Side-chain variants of a minibinder against a DUF5626 domain

The binder covers a surface of beta strands, adjoining loops and a short helical stretch on a DUF5626 domain-containing protein from Lactobacillales. This surface is rich in threonine and serine, interspersed with hydrophobic side chains.

Target sequence: MKKLVINFFVLGGGFFLNGHDTLASETKVNYDLNNHQLLETFTLEEQGEKVTITILDNSLFSRMPDKTYTVSKSKNNAWTISYKVNVKKNKITAAHSGQFTEIQGSFSNTSVKRHSDSLAIGKGSWKYRSATNVVQAKTTVSNNQLVIQ

Starting 65-residue minibinder: QSRARRRRLERILRRGIREVKRQAKLQGVTDPAMIRTLAKTAYMGEPGLSAVFTDEEFDRIYDSV

Here is the predicted structure of the unmutated complex.
């Protein structure tokens, strides 16, 4: 069964959090770690722009024994942030293999980092026309789920 | 190192790429750049594959699948 989840961004305080975190996002998706679908995709909107989040379970390729997931976040007609997270016993053990691609603009100062057992972030500065913004894909492990923002 | 190992790894890579493309289509993902980025991250992020294939070789294989 194909699952397409459309989560409308309820902007409670995303813009109003600018003084604390320029990377604030109210868009999130939940991915069940016990779900055996190879790929799951979620289409969302952030500030009127289409955002697609995709999670790929690499473990379905039989010869890759680690619990490895590829997390991808894409802003329509703009950029894609993609990286791998290794998960064991509901903990992030690594975040790596970042790919930052642009349809428009350019990335700089890109990074993929495991910040804790429960948090990994891929982020970069995206410059398009006269604006530069820090954009990110944040992965959290909570309650047997990956939560991507 | 082994040519048999490289042939096995290429078969795994082709199967993986085909499956990502198939699943992306079923899930309604239409952005070709996003699908390529996803597949490249997934497979070129594996040390066993990235030690054997370059990004250019990946792109040729990806386009042939």
């Amino acid at each position: 069964m194909k699952k397409l989840v459309i989560n409308f961004f309820v902007l409670g305080g995303g813009f109003f959090l600018n003084g604390h975190d320029t990377l604030a996002s109210e868009t999130k998706v939940n991915y069940d770690l016990n779900n055996h679908q190879l790929l799951e995709t979620f289409t969302l909107e952030e500030q009127g722009e289409k955002v697609t989040i995709t999670i790929l379970d690499n473990s379905l390729f039989s010869r890759m024994p680690d619990k490895t997931y590829t997390v991808s976040k894409s802003k329509n007609n703009a950029w894609t942030i993609s990286y791998k997270v290794n998960v064991k016993k509901n903990k992030i053990t690594a975040a790596h293999s970042g790919q930052f691609t642009e349809i428009q603009g350019s990335f700089s100062n890109t990074s993929v980092k495991r910040h804790s057992d429960s948090l990994a972030i891929g982020k970069g500065s995206w410059k398009y026309r006269s604006a530069t913004n820090v954009v990110q894909a944040k992965t959290t492990v909570s309650n047997n789920q990956l939560v991507i923002q | 190192q082994s040519r048999a190992r490289r042939r096995r790894l290429e078969r795994i890579l082709r199967r993986g790429i085909r499956e990502v493309k198939r699943q992306a289509k079923l899930q309604g993902v239409t952005d070709p750049a996003m699908i390529r980025t996803l597949a490249k991250t997934a497979y070129m992020g594996e040390p066993g594959l990235s030690a054997v294939f370059t990004d250019e070789e990946f792109d040729r294989i990806y386009d042939s699948v």

All structures, and all gains and losses in binding, are computed rather than measured. The binder meets the target mainly through helices 1 and 2. Each mutant is compared with its parent, the best design up to that point.

Swapped into the starting design, Y43F+G45D is predicted to leave binding about the same. On binder helix 2, F43 rests against target F61 as the tyrosine does, while D45 lies against target S97 and hydrogen-bonds to it, as the glycine backbone does. Both positions keep their partners, which may explain the tie. Neither mutation is retained.

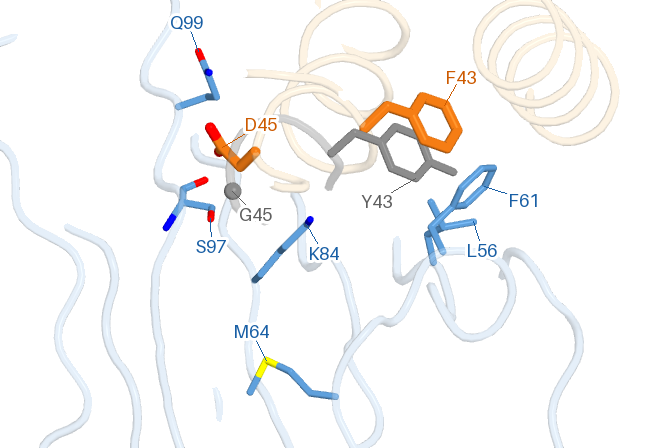
Y43F+G45D near target F61, K84 and S97, with old side chains gray, new ones orange and target residues blue. Only one of the repeated predictions is pictured each time, with dashes for its possible hydrogen bonds; some don't hold up in repeat predictions, and the text doesn't count them.

L38I+G48E is expected to strengthen binding greatly. On binder helix 2, L38 touches target T54 and T70, whereas I38 keeps only T54. Position 48, on helix 3, has no lasting target contact as either residue. Isoleucine may fit the strands better, and glutamate may stabilize the helix, but the contacts do not explain the gain or assign it to either mutation. This mutant becomes the parent.

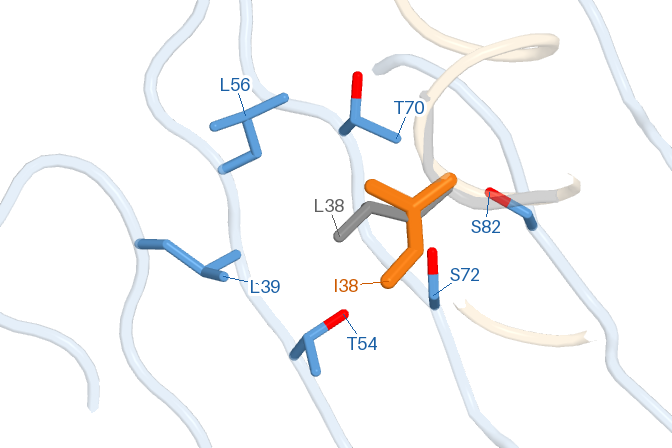
L38I among target T54, L56, T70 and S72.

There is reason to expect that A42G makes binding weaker. The backbone of this helix 2 residue hydrogen-bonds to target N58 and K84 with or without the methyl group. The cost may come from glycine's flexibility, which tends to loosen a helix.

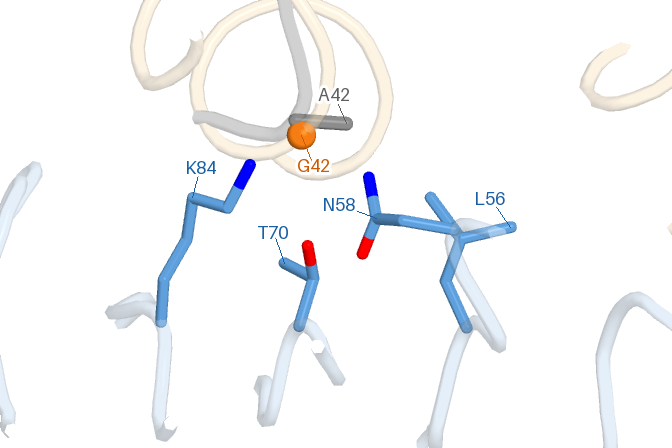
A42G beside target N58, T70 and K84.

Under I12A+Y43W, the predicted affinity falls. Binder I12, on helix 1, leans on target F61 in the parent, and alanine gives up that contact. W43 still meets F61, now with a larger ring. Either lost hydrophobic contact or added bulk could be responsible.

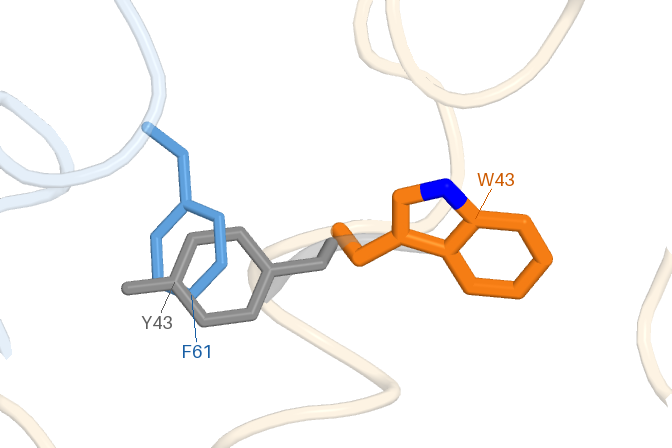
Y43W next to target F61.

Set against the parent, Y43L shows better modelled binding. Leucine keeps the contact with target F61, and binder V20 and A42 now reach that ring too, while I12 leaves it. Binder E19 shifts from target L38 to L60. A smaller aliphatic side chain may let both helices settle around F61. Y43L is carried forward with L38I+G48E.

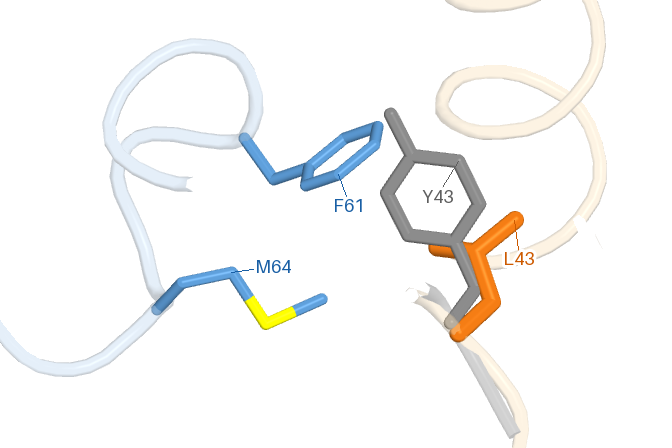
Y43L with target F61 and M64.

Introduced into this new parent, L43Y+E48D impairs predicted binding. The restored tyrosine only grazes target F61, and neither acidic residue at binder position 48 holds a target contact. The result agrees with the advantage of leucine at 43, although a contribution from E48D cannot be excluded.

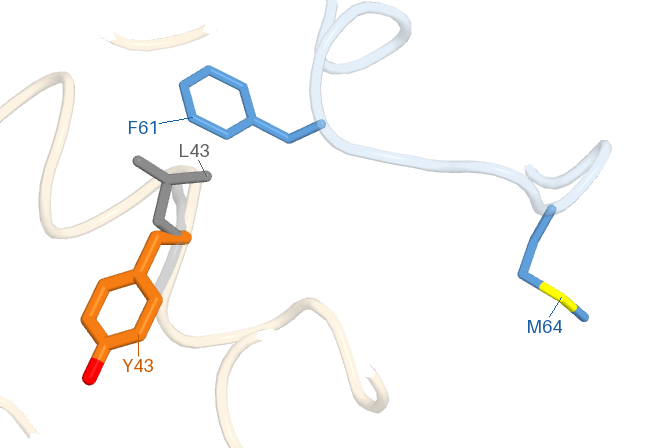
L43Y with target F61 and M64.

G45A is expected to weaken binding sharply. In the parent, this glycine at the end of helix 2 just brushes target K84, H96 and S97, whereas alanine presses against K84. The methyl group may disturb the local fit or backbone shape. A simple lack of room is doubtful, since the larger aspartate is tolerated alongside Y43F in the starting design.

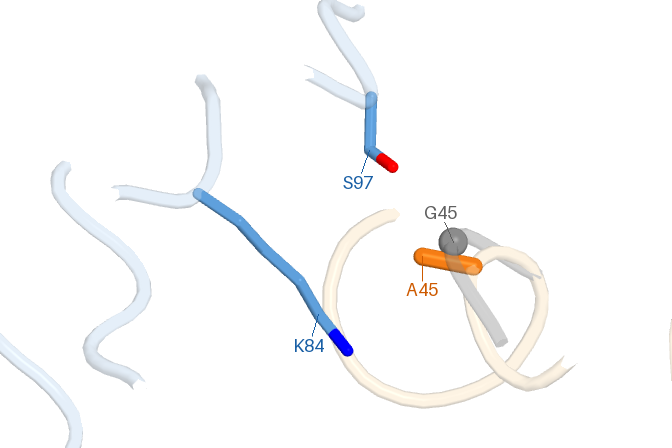
G45A near target K84 and S97.

There is reason to expect much weaker binding from I12Q+T41Q. Binder position 12 has no persistent target contact before or after. Binder T41, on helix 2, nestles against target T70, S82 and Y83 and hydrogen-bonds to S82. Glutamine still touches S82 but bonds to target S72 and, through its backbone, Q99. The binder shifts, and its M34 leaves target T52 and T54. The longer side chain at 41 may displace the helix, though the two mutations are not tested separately.

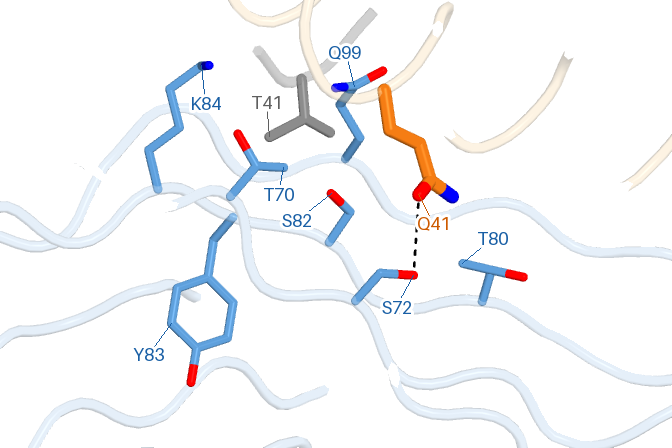
T41Q among target T70, S72, S82, Y83 and Q99.

Under A24K, the computed affinity drops steeply. The alanine, on helix 1, makes only glancing contact with target L39. The mutant cannot be placed reliably on the target, so its contacts are unknown. A long, charged side chain may be hard to accommodate beside this hydrophobic residue.

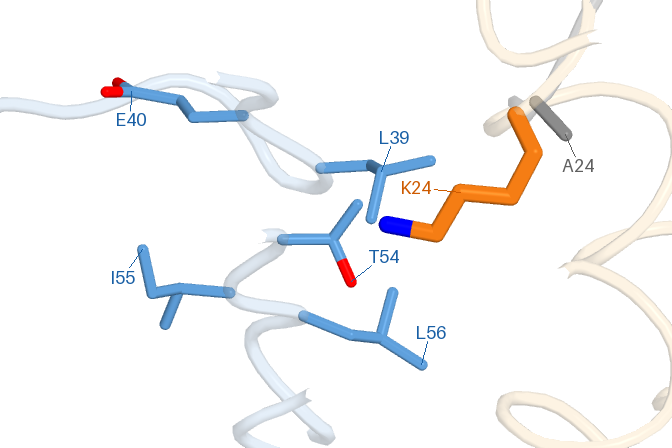
A24K, overlaid on the parent's pose, near target L39, T54 and L56.

Compared with the parent, Q27V is indistinguishable in predicted binding. The glutamine, on helix 1, hydrogen-bonds to target Q37 and lies against target L39. Valine loses the bond, keeps L39 and adds target T41, so the extra packing may offset the lost polar interaction. The parent keeps Q27.

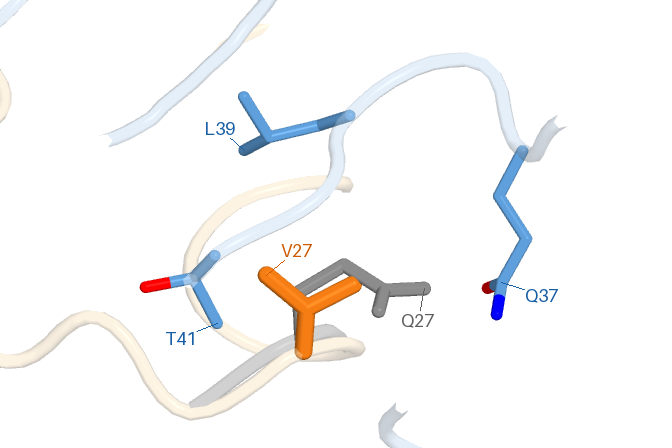
Q27V beside target Q37, L39 and T41.

Swapped into the parent, I12F boosts modelled binding. Isoleucine has no stable hold on the target in this background, whereas phenylalanine reaches both F61 and M64 in a target loop. Binder E46 also gains contact with target P65. The aromatic ring appears to span the gap to a hydrophobic patch. I12F joins the parent.

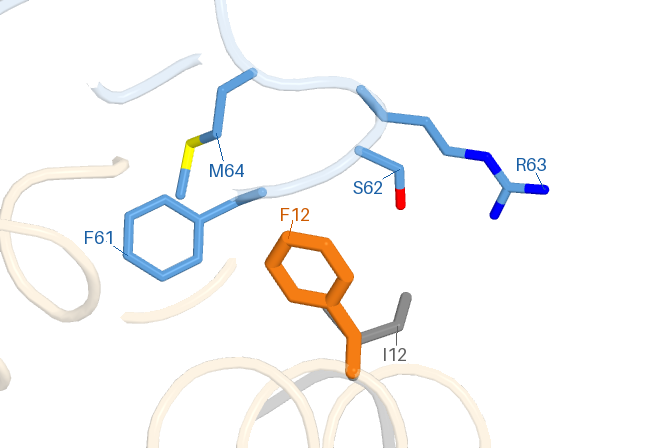
I12F alongside target F61, S62, R63 and M64.

The expectation for D31L is much weaker binding. The aspartate, in the loop between helices 1 and 2, only skims target S74 and I103, and leucine makes no sustained contact. Binder E46 loses target P65, but the contacts hardly explain so large a drop. Aspartate often stabilizes turns and helix starts, and may do so here.

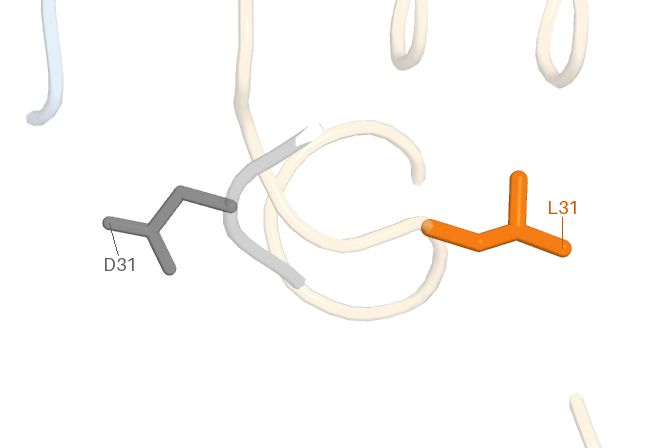
D31L, with the parent overlaid on the mutant's pose and no target residue near enough to draw.

There is reason to expect that M34T weakens binding. From helix 2, methionine stretches across target T52, T54, S72 and S74, while threonine scarcely reaches T54 and S74. Binder T37 also loses its hydrogen bond to target T101. A short, branched side chain seems unable to cover these strands as a long, flexible one does.

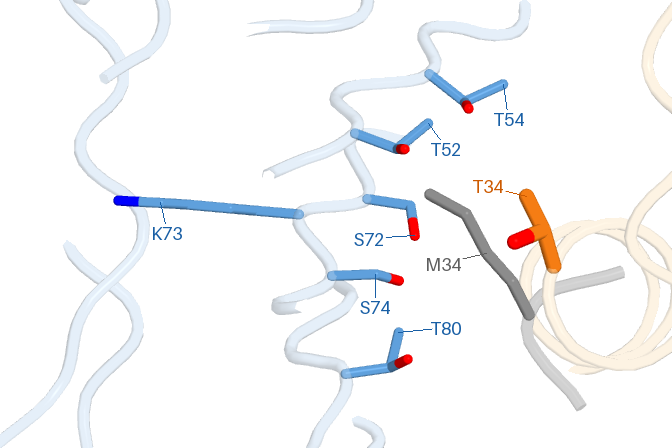
M34T with target T52, T54, S72 and S74.

Under T41S, the predicted affinity is essentially unchanged. Serine preserves the hydrogen bond to target S82. It gives up packing against target T70 and Y83, but touches Q99 and bonds to the target backbone at Y83 and S97. A small hydroxyl-bearing residue appears sufficient here. The parent keeps threonine.

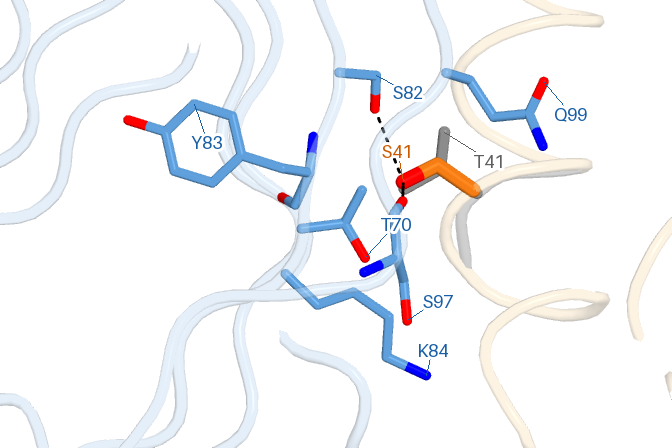
T41S among target T70, S82, Y83, S97 and Q99.

Set against the parent, V29Q shows poorer computed binding. This binder loop residue rests on target T41, and glutamine keeps that contact while adding hydrogen bonds to target T41 and T54. Binder T37 loses its packing against target T101. The new bonds may not repay the cost of immobilizing a flexible amide and stripping away its water.

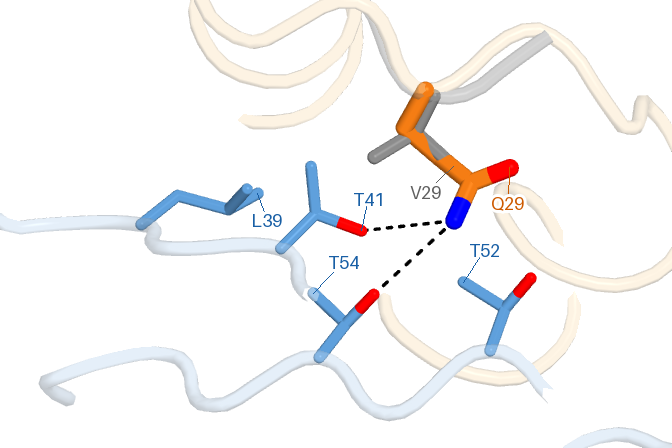
V29Q near target L39, T41, T52 and T54.

Placed in the parent, T37Y severely impairs predicted binding. Both residues lie against target T80 and T101 from helix 2, but only threonine hydrogen-bonds to T101. Binder A33 also parts from target I103, and binder M34 from target S72. The bulky ring may push this stretch of helix away from the strands.

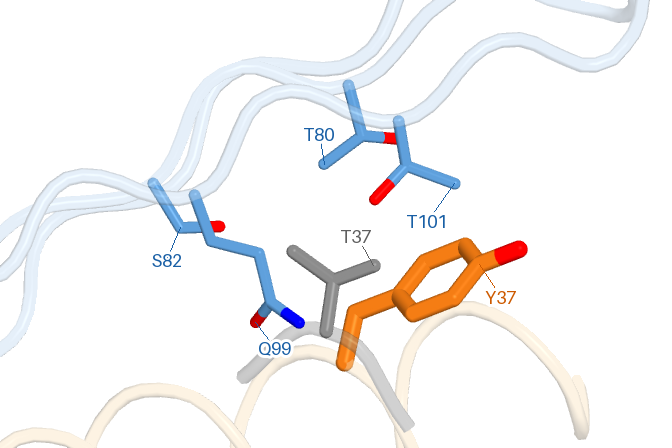
T37Y beside target T80, Q99 and T101.

Q23L is expected to weaken binding. The glutamine, on helix 1, touches both L39 and L60 of the target, while leucine touches only L39. A new salt bridge between binder E48 and target R63 apparently does not compensate. Even between two leucines, added hydrophobicity seems to offer no advantage.

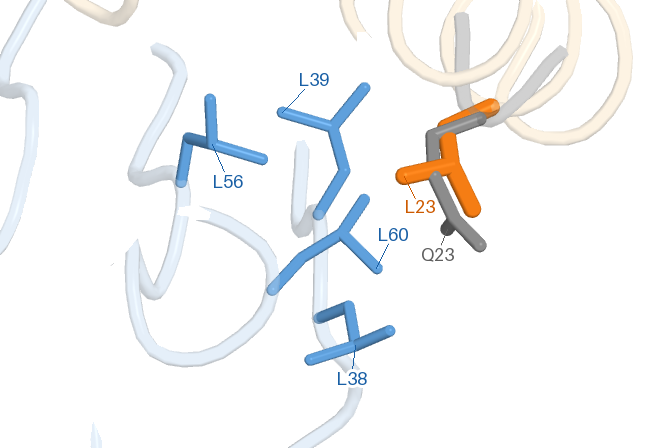
Q23L among target L38, L39, L56 and L60.

There is reason to expect that Q23M makes binding weaker too. Methionine likewise keeps target L39 and loses L60, and the same salt bridge appears. Binder F12 loses target M64, and binder G45 its backbone bond to target S97. Since methionine has ample length, glutamine's shape or polarity probably matters more than reach.

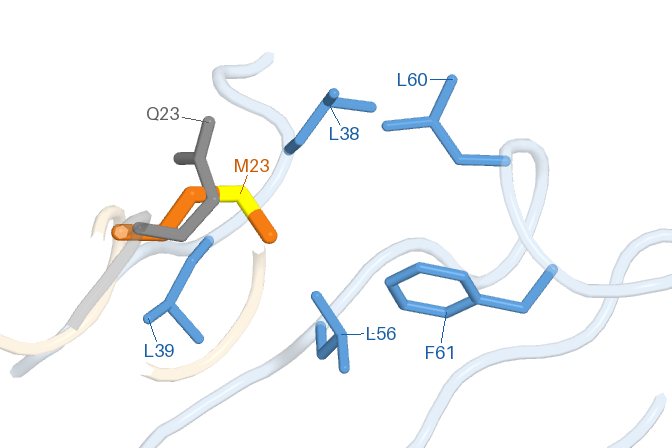
Q23M among target L38, L39, L60 and F61.

The best design in the series is I12F+L38I+Y43L+G48E. Its predicted binding is far stronger than that of the starting design, and its interface is modelled with confidence.

Best sequence: QSRARRRRLERFLRRGIREVKRQAKLQGVTDPAMIRTIAKTALMGEPELSAVFTDEEFDRIYDSV

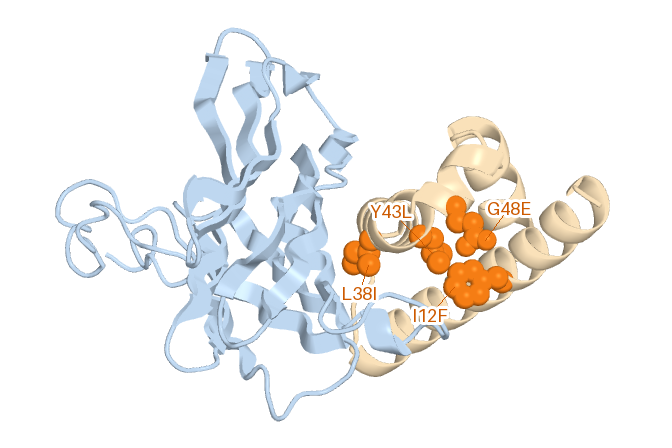
The whole final complex, with the target pale blue, the binder pale orange and side chains that differ from the start as orange spheres.

The predictions favor a binder whose helix 2 lies close along the target strands. That helix carries a long, flexible M34 across target T52, T54, S72 and S74, a compact T37 bonded to target T101, and threonine or serine at 41 bonded to target S82. Binder A42 and G45 supply backbone hydrogen bonds to target K84 and S97, and binder E46 forms a salt bridge with K84. Around target F61 and M64, the preference is for hydrophobic side chains, with phenylalanine at binder position 12 and leucine at 43. Binder I38 and E48 are favored as a pair, and glutamine is preferred at 23, while 27 accepts glutamine or valine.

The predictions argue against a bulky ring at binder position 37, lysine at 24, threonine at 34, glycine at 42, alanine at 45 and, less certainly, glutamine at 41. They also favor keeping V29 and D31 in the binder loop, where neither extra hydrogen bonds at 29 nor a hydrophobic side chain at 31 improves modelled binding.